Researcher: The target is exodeoxyribonuclease III from Alphaproteobacteria, a DNA repair enzyme, possibly just one domain of it. The binder is a 72-residue minibinder.

Target sequence: MVVSTKGGALRFASLYLPNGNPPDTDKYRYKLAWFDRLIAYARQRLELEEPFILAGDYNVIADPRDARDIAQWTGDALYLPATRARFRALANLGFTDALRATSDEAGLYSFWDYQAGAWQKNNGIRIDHLMLSPEASDRLAGCGIDAEVRALEKPSDHVPVWADLRLEGT

Starting binder sequence: MNIRVRVQGDILELILGGNVSTFRNREDADGLEYVIETPDGRRFRVAVTLADAELQILEIRRTELPSEAELN

Folding the sequences together gives this model.
Amino acid sequence: MVVSTKGGALRFASLYLPNGNPPDTDKYRYKLAWFDRLIAYARQRLELEEPFILAGDYNVIADPRDARDIAQWTGDALYLPATRARFRALANLGFTDALRATSDEAGLYSFWDYQAGAWQKNNGIRIDHLMLSPEASDRLAGCGIDAEVRALEKPSDHVPVWADLRLEGT
Amino acid sequence: MNIRVRVQGDILELILGGNVSTFRNREDADGLEYVIETPDGRRFRVAVTLADAELQILEIRRTELPSEAELN
Repeated sequence: MVVSTKGGALRFASLYLPNGNPPDTDKYRYKLAWFDRLIAYARQRLELEEPFILAGDYNVIADPRDARDIAQWTGDALYLPATRARFRALANLGFTDALRATSDEAGLYSFWDYQAGAWQKNNGIRIDHLMLSPEASDRLAGCGIDAEVRALEKPSDHVPVWADLRLEGT
Repeated sequence: MNIRVRVQGDILELILGGNVSTFRNREDADGLEYVIETPDGRRFRVAVTLADAELQILEIRRTELPSEAELN
């Protein structure tokens, strides 16, 4: 058995959770199964009791504050009750959404579609998340979304999201 | 000193003391190991593994190393 070393390691995981659309297909069943496997993986990592950041494109709109036009998403794989229930289950293991630990504001988005003038209309969603183990959450010094990157020449439809962690004794 | 974790789509960046390490979810990064040094002389071993091949989760672990004086 390996004992967790104090101040010894920081762990980061990069993920891309399947989109799951259209939801009346095997794609959504695949998304939910993938999400269940992710939850099991995350539970195992929490047992290490280390600072751990599980970060990436979750393809989940967690609540109405995370979409400009939530009605657009009520039947979408990103926002269906079964999707949100799994995101909540991950949080209930002990993970903290870094952005929501520091802000309850609406209008904080990480993605604007290229089509239909989404950027110009600010029709965005927040689907890129930084989920922090308790040990990582204890180190949280700041977080943000670099929305201005979306206005650059030839931008990605996702913008950077970030969190700063203190390296005390590490 | 802070480490910044920055994600954009399938790209994850770790930013520490001006050092930027960039990772993308892919199997060819599995097993990568190297050492970085911060401006204040602290050294870190970086280990990259593919933690779950089905989920294709790329894990990066940073562990502080002893100083050179401690290695002699």

Where does it sit?

Modeller: Its first strand pairs with the target's backbone at V161, A163 and L165, and its sixth with L10, F12 and S14. Nearby, a target helix presents W34, R37, Y41 and R45. All structures and binding outcomes here are computed, not measured.

Researcher: We call the best design so far the reference, beginning with this one. What do the binder substitutions I3L and R61F do?

Modeller: Predicted binding stays about the same. In the first strand, leucine keeps isoleucine's contacts with the target's F12 and L167 and its backbone hydrogen bond to L165. In the sixth, phenylalanine gives up a salt bridge to the target's E50 but removes a positive charge beside R11, effects that may cancel. Neither substitution is kept.

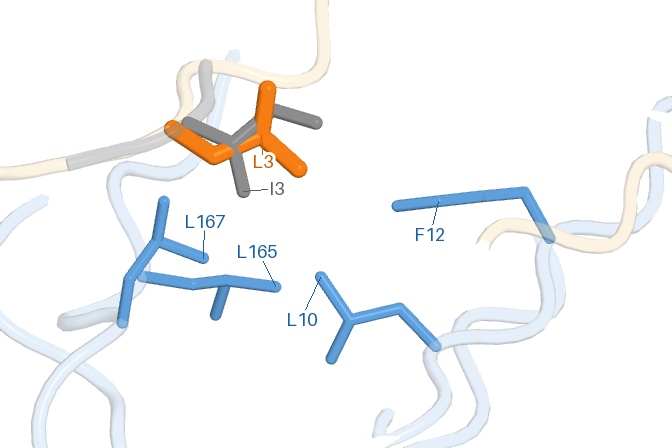
I3L near the target's L10, F12, L165 and L167, with the old side chain gray, the new one orange and target residues blue. Here and below, any dashes link polar atoms that lie close in one sampled model; the discussion ignores those that don't recur across predictions.

Researcher: And R6K, in the first strand?

Modeller: It is predicted to bind about as tightly as the reference. Like arginine, lysine forms a salt bridge with the target's D146 and lies against P160 and W162. Either long, positive side chain seems to serve, and R6 stays.

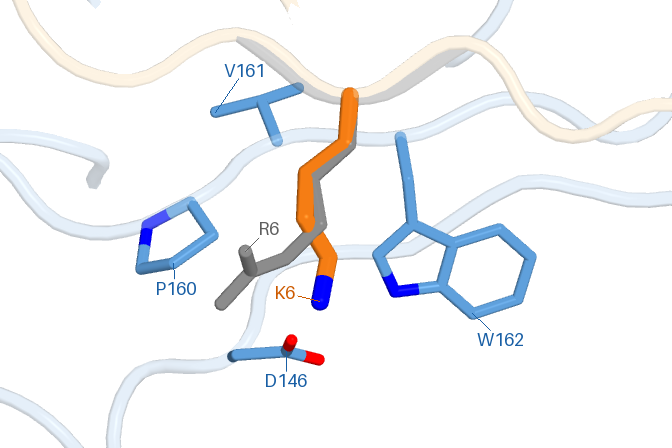
R6K beside the target's D146, P160, V161 and W162.

Researcher: What about E54D, in the loop before the sixth strand?

Modeller: No real change in binding is expected. Glutamate forms a salt bridge with the target's R37, whereas the shorter aspartate only grazes W34. The binder's R6 also loses its bridge to D146, while its M1 gains a backbone hydrogen bond to E168. Neither bridge looks essential, and the reference stands.

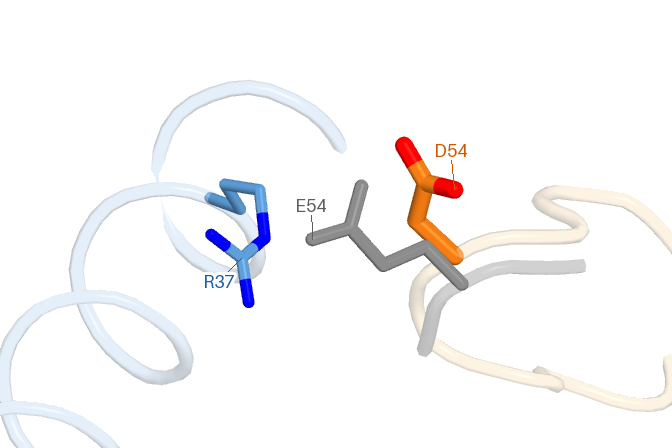
E54D with the target's R37.

Researcher: How do L14F and R61M fare together?

Modeller: They leave predicted binding much as it was. From the second strand, phenylalanine meets the target's F12 just as leucine does, so the larger ring finds no new partner. Methionine stays against A9 and R11, shedding both the attraction to E50 and the like charge beside R11. The pair is not carried forward.

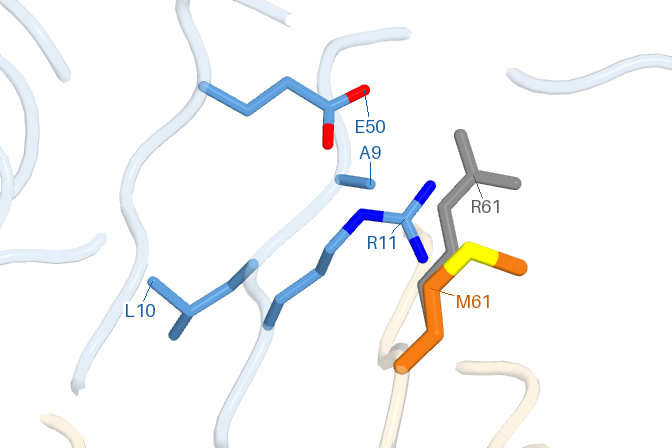
R61M among the target's A9, L10, R11 and E50.

Researcher: What happens with V7Y and E64Q?

Modeller: This design is expected to be neither a stronger nor a weaker binder. Valine, in the first strand, rests against the target's A55, L130 and V161. Tyrosine keeps the backbone pairing with V161 and reaches along A55, G56 and D57, hydrogen bonding to the backbone of L15 and D57. Those bonds may only repay the lost nonpolar contact and the cost of taking a hydroxyl out of water. Binder position 64 goes from brushing the target to having no lasting contact. The reference is unchanged.

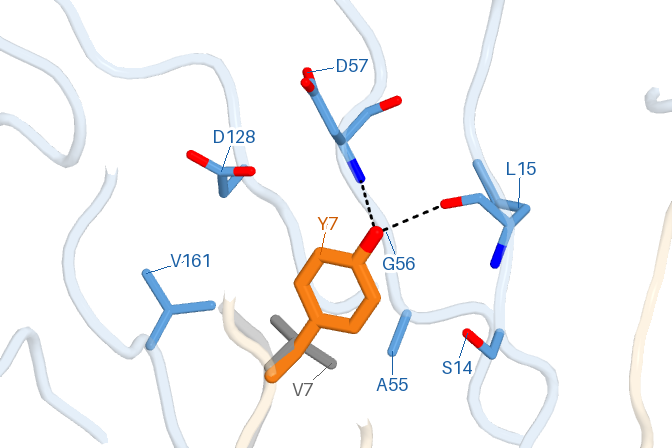
V7Y with the target's S14, L15, A55, G56, D57, D128 and V161.

Researcher: And R42Y combined with E54D?

Modeller: The prediction is essentially level with the reference. In the fifth strand, tyrosine loses arginine's hydrogen bond to the backbone of the target's T170. This time D54 leaves R37 to hydrogen bond with W34, and the binder's L55 moves from W34 and R37 to L15. The loop appears able to settle in more than one way. Both substitutions are dropped.

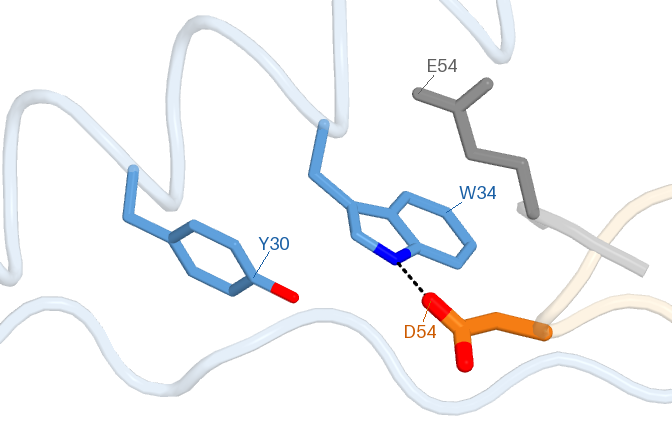
E54D near the target's Y30 and W34, with the old binder laid onto the new pose.

Researcher: What comes of I3V with Q56R?

Modeller: The pair is predicted to improve binding, and this design becomes the reference. Valine keeps the contact with the target's F12 and the backbone bond to L165, while its side chain meets L165 in place of L167. Small, branched valine suits a strand and may fit this nonpolar patch more comfortably. In the binder's loop, R56 only skims the target's S14, as glutamine does. The contacts offer no clear explanation, and neither substitution can take the credit alone.

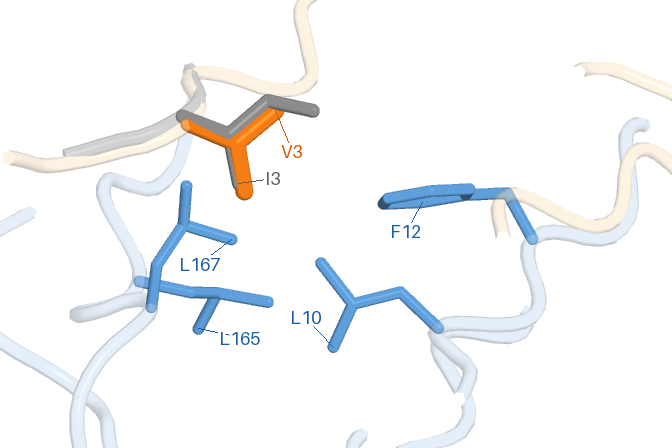
I3V beside the target's L10, F12, L165 and L167.

Researcher: How about A51H and L55V?

Modeller: This design is predicted to bind more weakly, so it is set aside. Histidine, in the fifth strand, touches the target's Y41 as alanine does, but with a bulkier, more polar group. In the loop, leucine spans the target's W34 and R37, while valine reaches only W34. The binder's V3 also loses side-chain contact with L165, though its N25 gains a hydrogen bond to S14. Poorer packing against the helix is plausible, but the two effects cannot be separated.

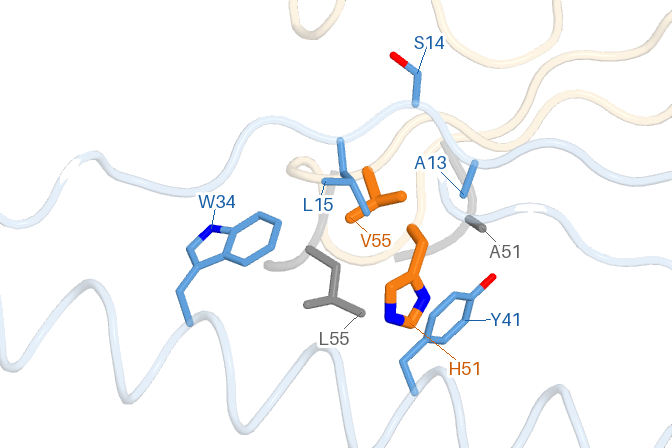
L55V and A51H with the target's A13, S14, L15, W34 and Y41, the old binder laid onto the new pose.

Researcher: And V7T with R61M?

Modeller: Together they are predicted to impair binding. Threonine keeps valine's contacts with the target's A55 and L130 and adds G56, but brings a hydroxyl there with no apparent partner, unlike the earlier tyrosine. Methionine retains A9 and loses R11. R61M belongs to an earlier design with little predicted change, which casts some suspicion on threonine, though the background differs. Neither is adopted.

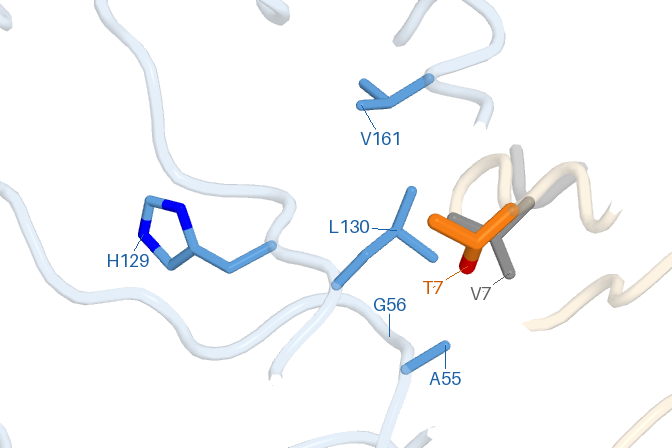
V7T among the target's A55, G56, H129, L130 and V161.

Researcher: What do I57V and E59M do in the sixth strand?

Modeller: The result is expected to be a weaker binder. Valine keeps isoleucine's contact with the target's A13 but no longer reaches Y41. Glutamate forms salt bridges with the target's R11 and R45 and a hydrogen bond with Y41. Methionine lies against both arginines and F52 but cannot replace those polar links. The bridge from the binder's E54 to R37 goes too. Leaving this positive patch without its acidic partner is a likely cost, though unproven in a double substitution. The reference holds.

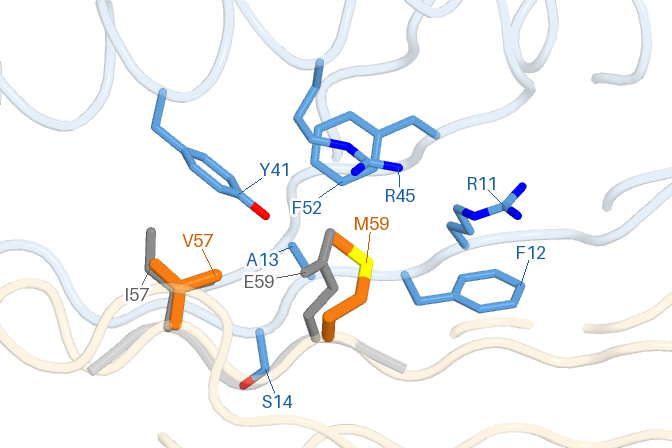
E59M and I57V with the target's R11, F12, A13, S14, Y41, R45 and F52.

Researcher: What about R62M, further along that strand?

Modeller: It is predicted to bind more tightly and becomes the reference, retaining I3V and Q56R. Both arginine and methionine make just a backbone hydrogen bond with the target's L10, so the local contacts do not explain the gain. Elsewhere, the binder's V5 gains contact with I53 and its D52 with R37, while V3 loses side-chain contact with L165 and L16 with L167. An uncharged residue may simply sit more easily near the target's nonpolar L10 and F12.

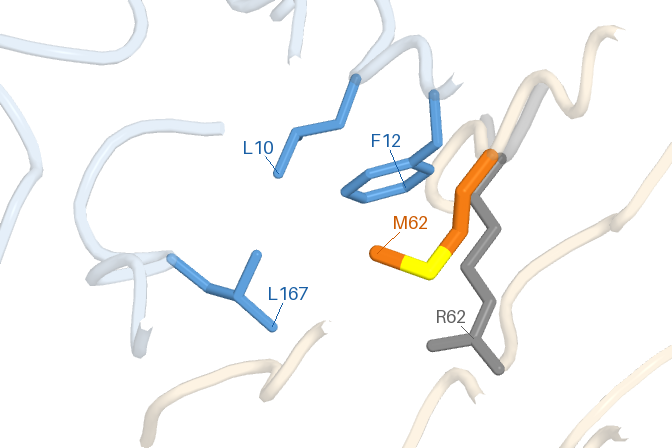
R62M near the target's L10, F12 and L167.

Researcher: And V7A alone?

Modeller: Predicted binding hardly moves. Alanine gives up the side-chain contacts with the target's A55, L130 and V161 but preserves the backbone bond to V161. This suggests that strand pairing matters more here than filling the space. Valine stays.

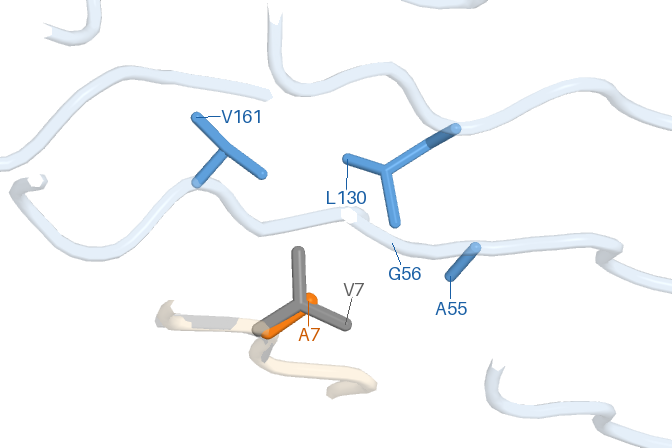
V7A with the target's A55, G56, L130 and V161.

Researcher: What does I57D do?

Modeller: It is expected to bind about as well as the reference. Aspartate leaves the target's A13 and Y41 for L15 and W34, and the binder's N25 picks up contact with Y16. So isoleucine's contact with Y41 seems dispensable, which points toward E59M as the more costly half of the earlier pair. I57 is retained.

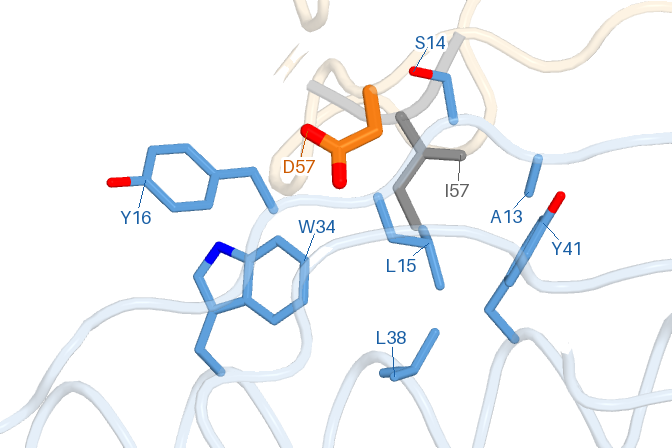
I57D among the target's A13, S14, L15, Y16, W34, L38 and Y41.

Researcher: How does E13R, in the second strand, fare?

Modeller: It has no appreciable effect on predicted binding. Neither side chain makes lasting contact with the target, which probably explains why reversing the charge matters so little. It is not kept.

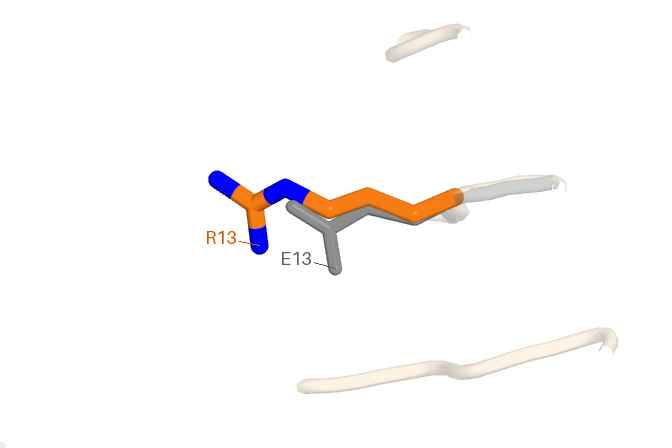
E13R, with no target residue close enough to be drawn.

Researcher: And L16V, in the same strand?

Modeller: The design is predicted to bind much like the reference, which stays. Leucine and valine both only brush the target's L167, so shortening the side chain has little to disturb. Elsewhere, the binder's E64 gains a salt bridge with K6 and its R61 loses contact with R11.

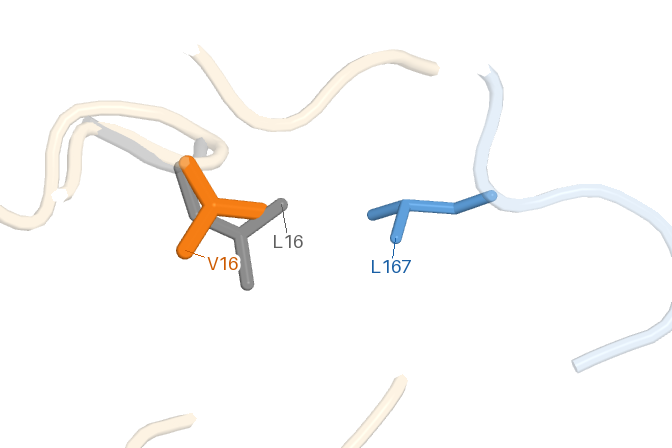
L16V beside the target's L167.

Researcher: Which design is best overall?

Modeller: The one carrying I3V, Q56R and R62M. It is predicted to bind far more tightly than the starting design, with a confidently modelled interface.

Final binder sequence: MNVRVRVQGDILELILGGNVSTFRNREDADGLEYVIETPDGRRFRVAVTLADAELRILEIRMTELPSEAELN

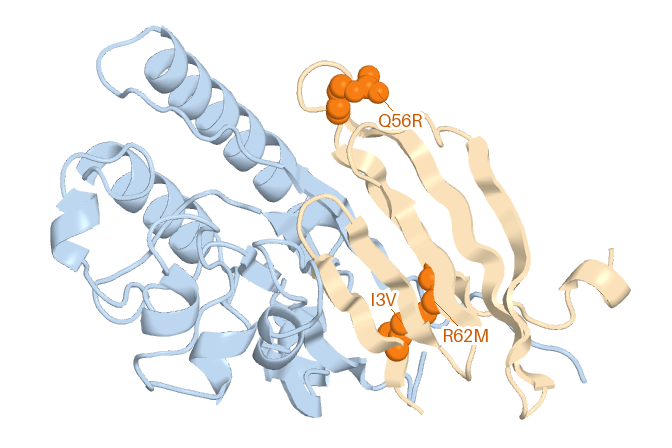
The whole final complex, with the target pale blue, the binder pale orange and side chains that differ from the start as orange spheres.

Researcher: So what does this target want from a binder?

Modeller: The predictions favor backbone pairing along two stretches: binder positions 3, 5 and 7 with the target's L165, A163 and V161, and positions 58, 60 and 62 with S14, F12 and L10. Nonpolar side chains at binder positions 3, 5, 14 and 60 gather around the target's F12. Methionine is preferred to arginine at 62, the only gain traced to a single substitution, while valine at 3 and arginine at 56 are supported only together.

The favored design also matches charges, with the binder's E59 facing R11 and R45, its D52 and E54 facing R37, and its R4 and R6 facing D164 and D146. Of these, the acid at 59 looks most worth protecting, whereas position 6 accepts lysine and 54 accepts aspartate. Positions 13, 16 and 57 tolerate the changes tried, and 7 takes alanine.

The predictions argue against removing the acid at 59, placing an unpartnered hydroxyl at 7, or enlarging 51 while shortening 55 against the target's helix. Each of those cautions rests on a double substitution, so the individual causes remain inferences.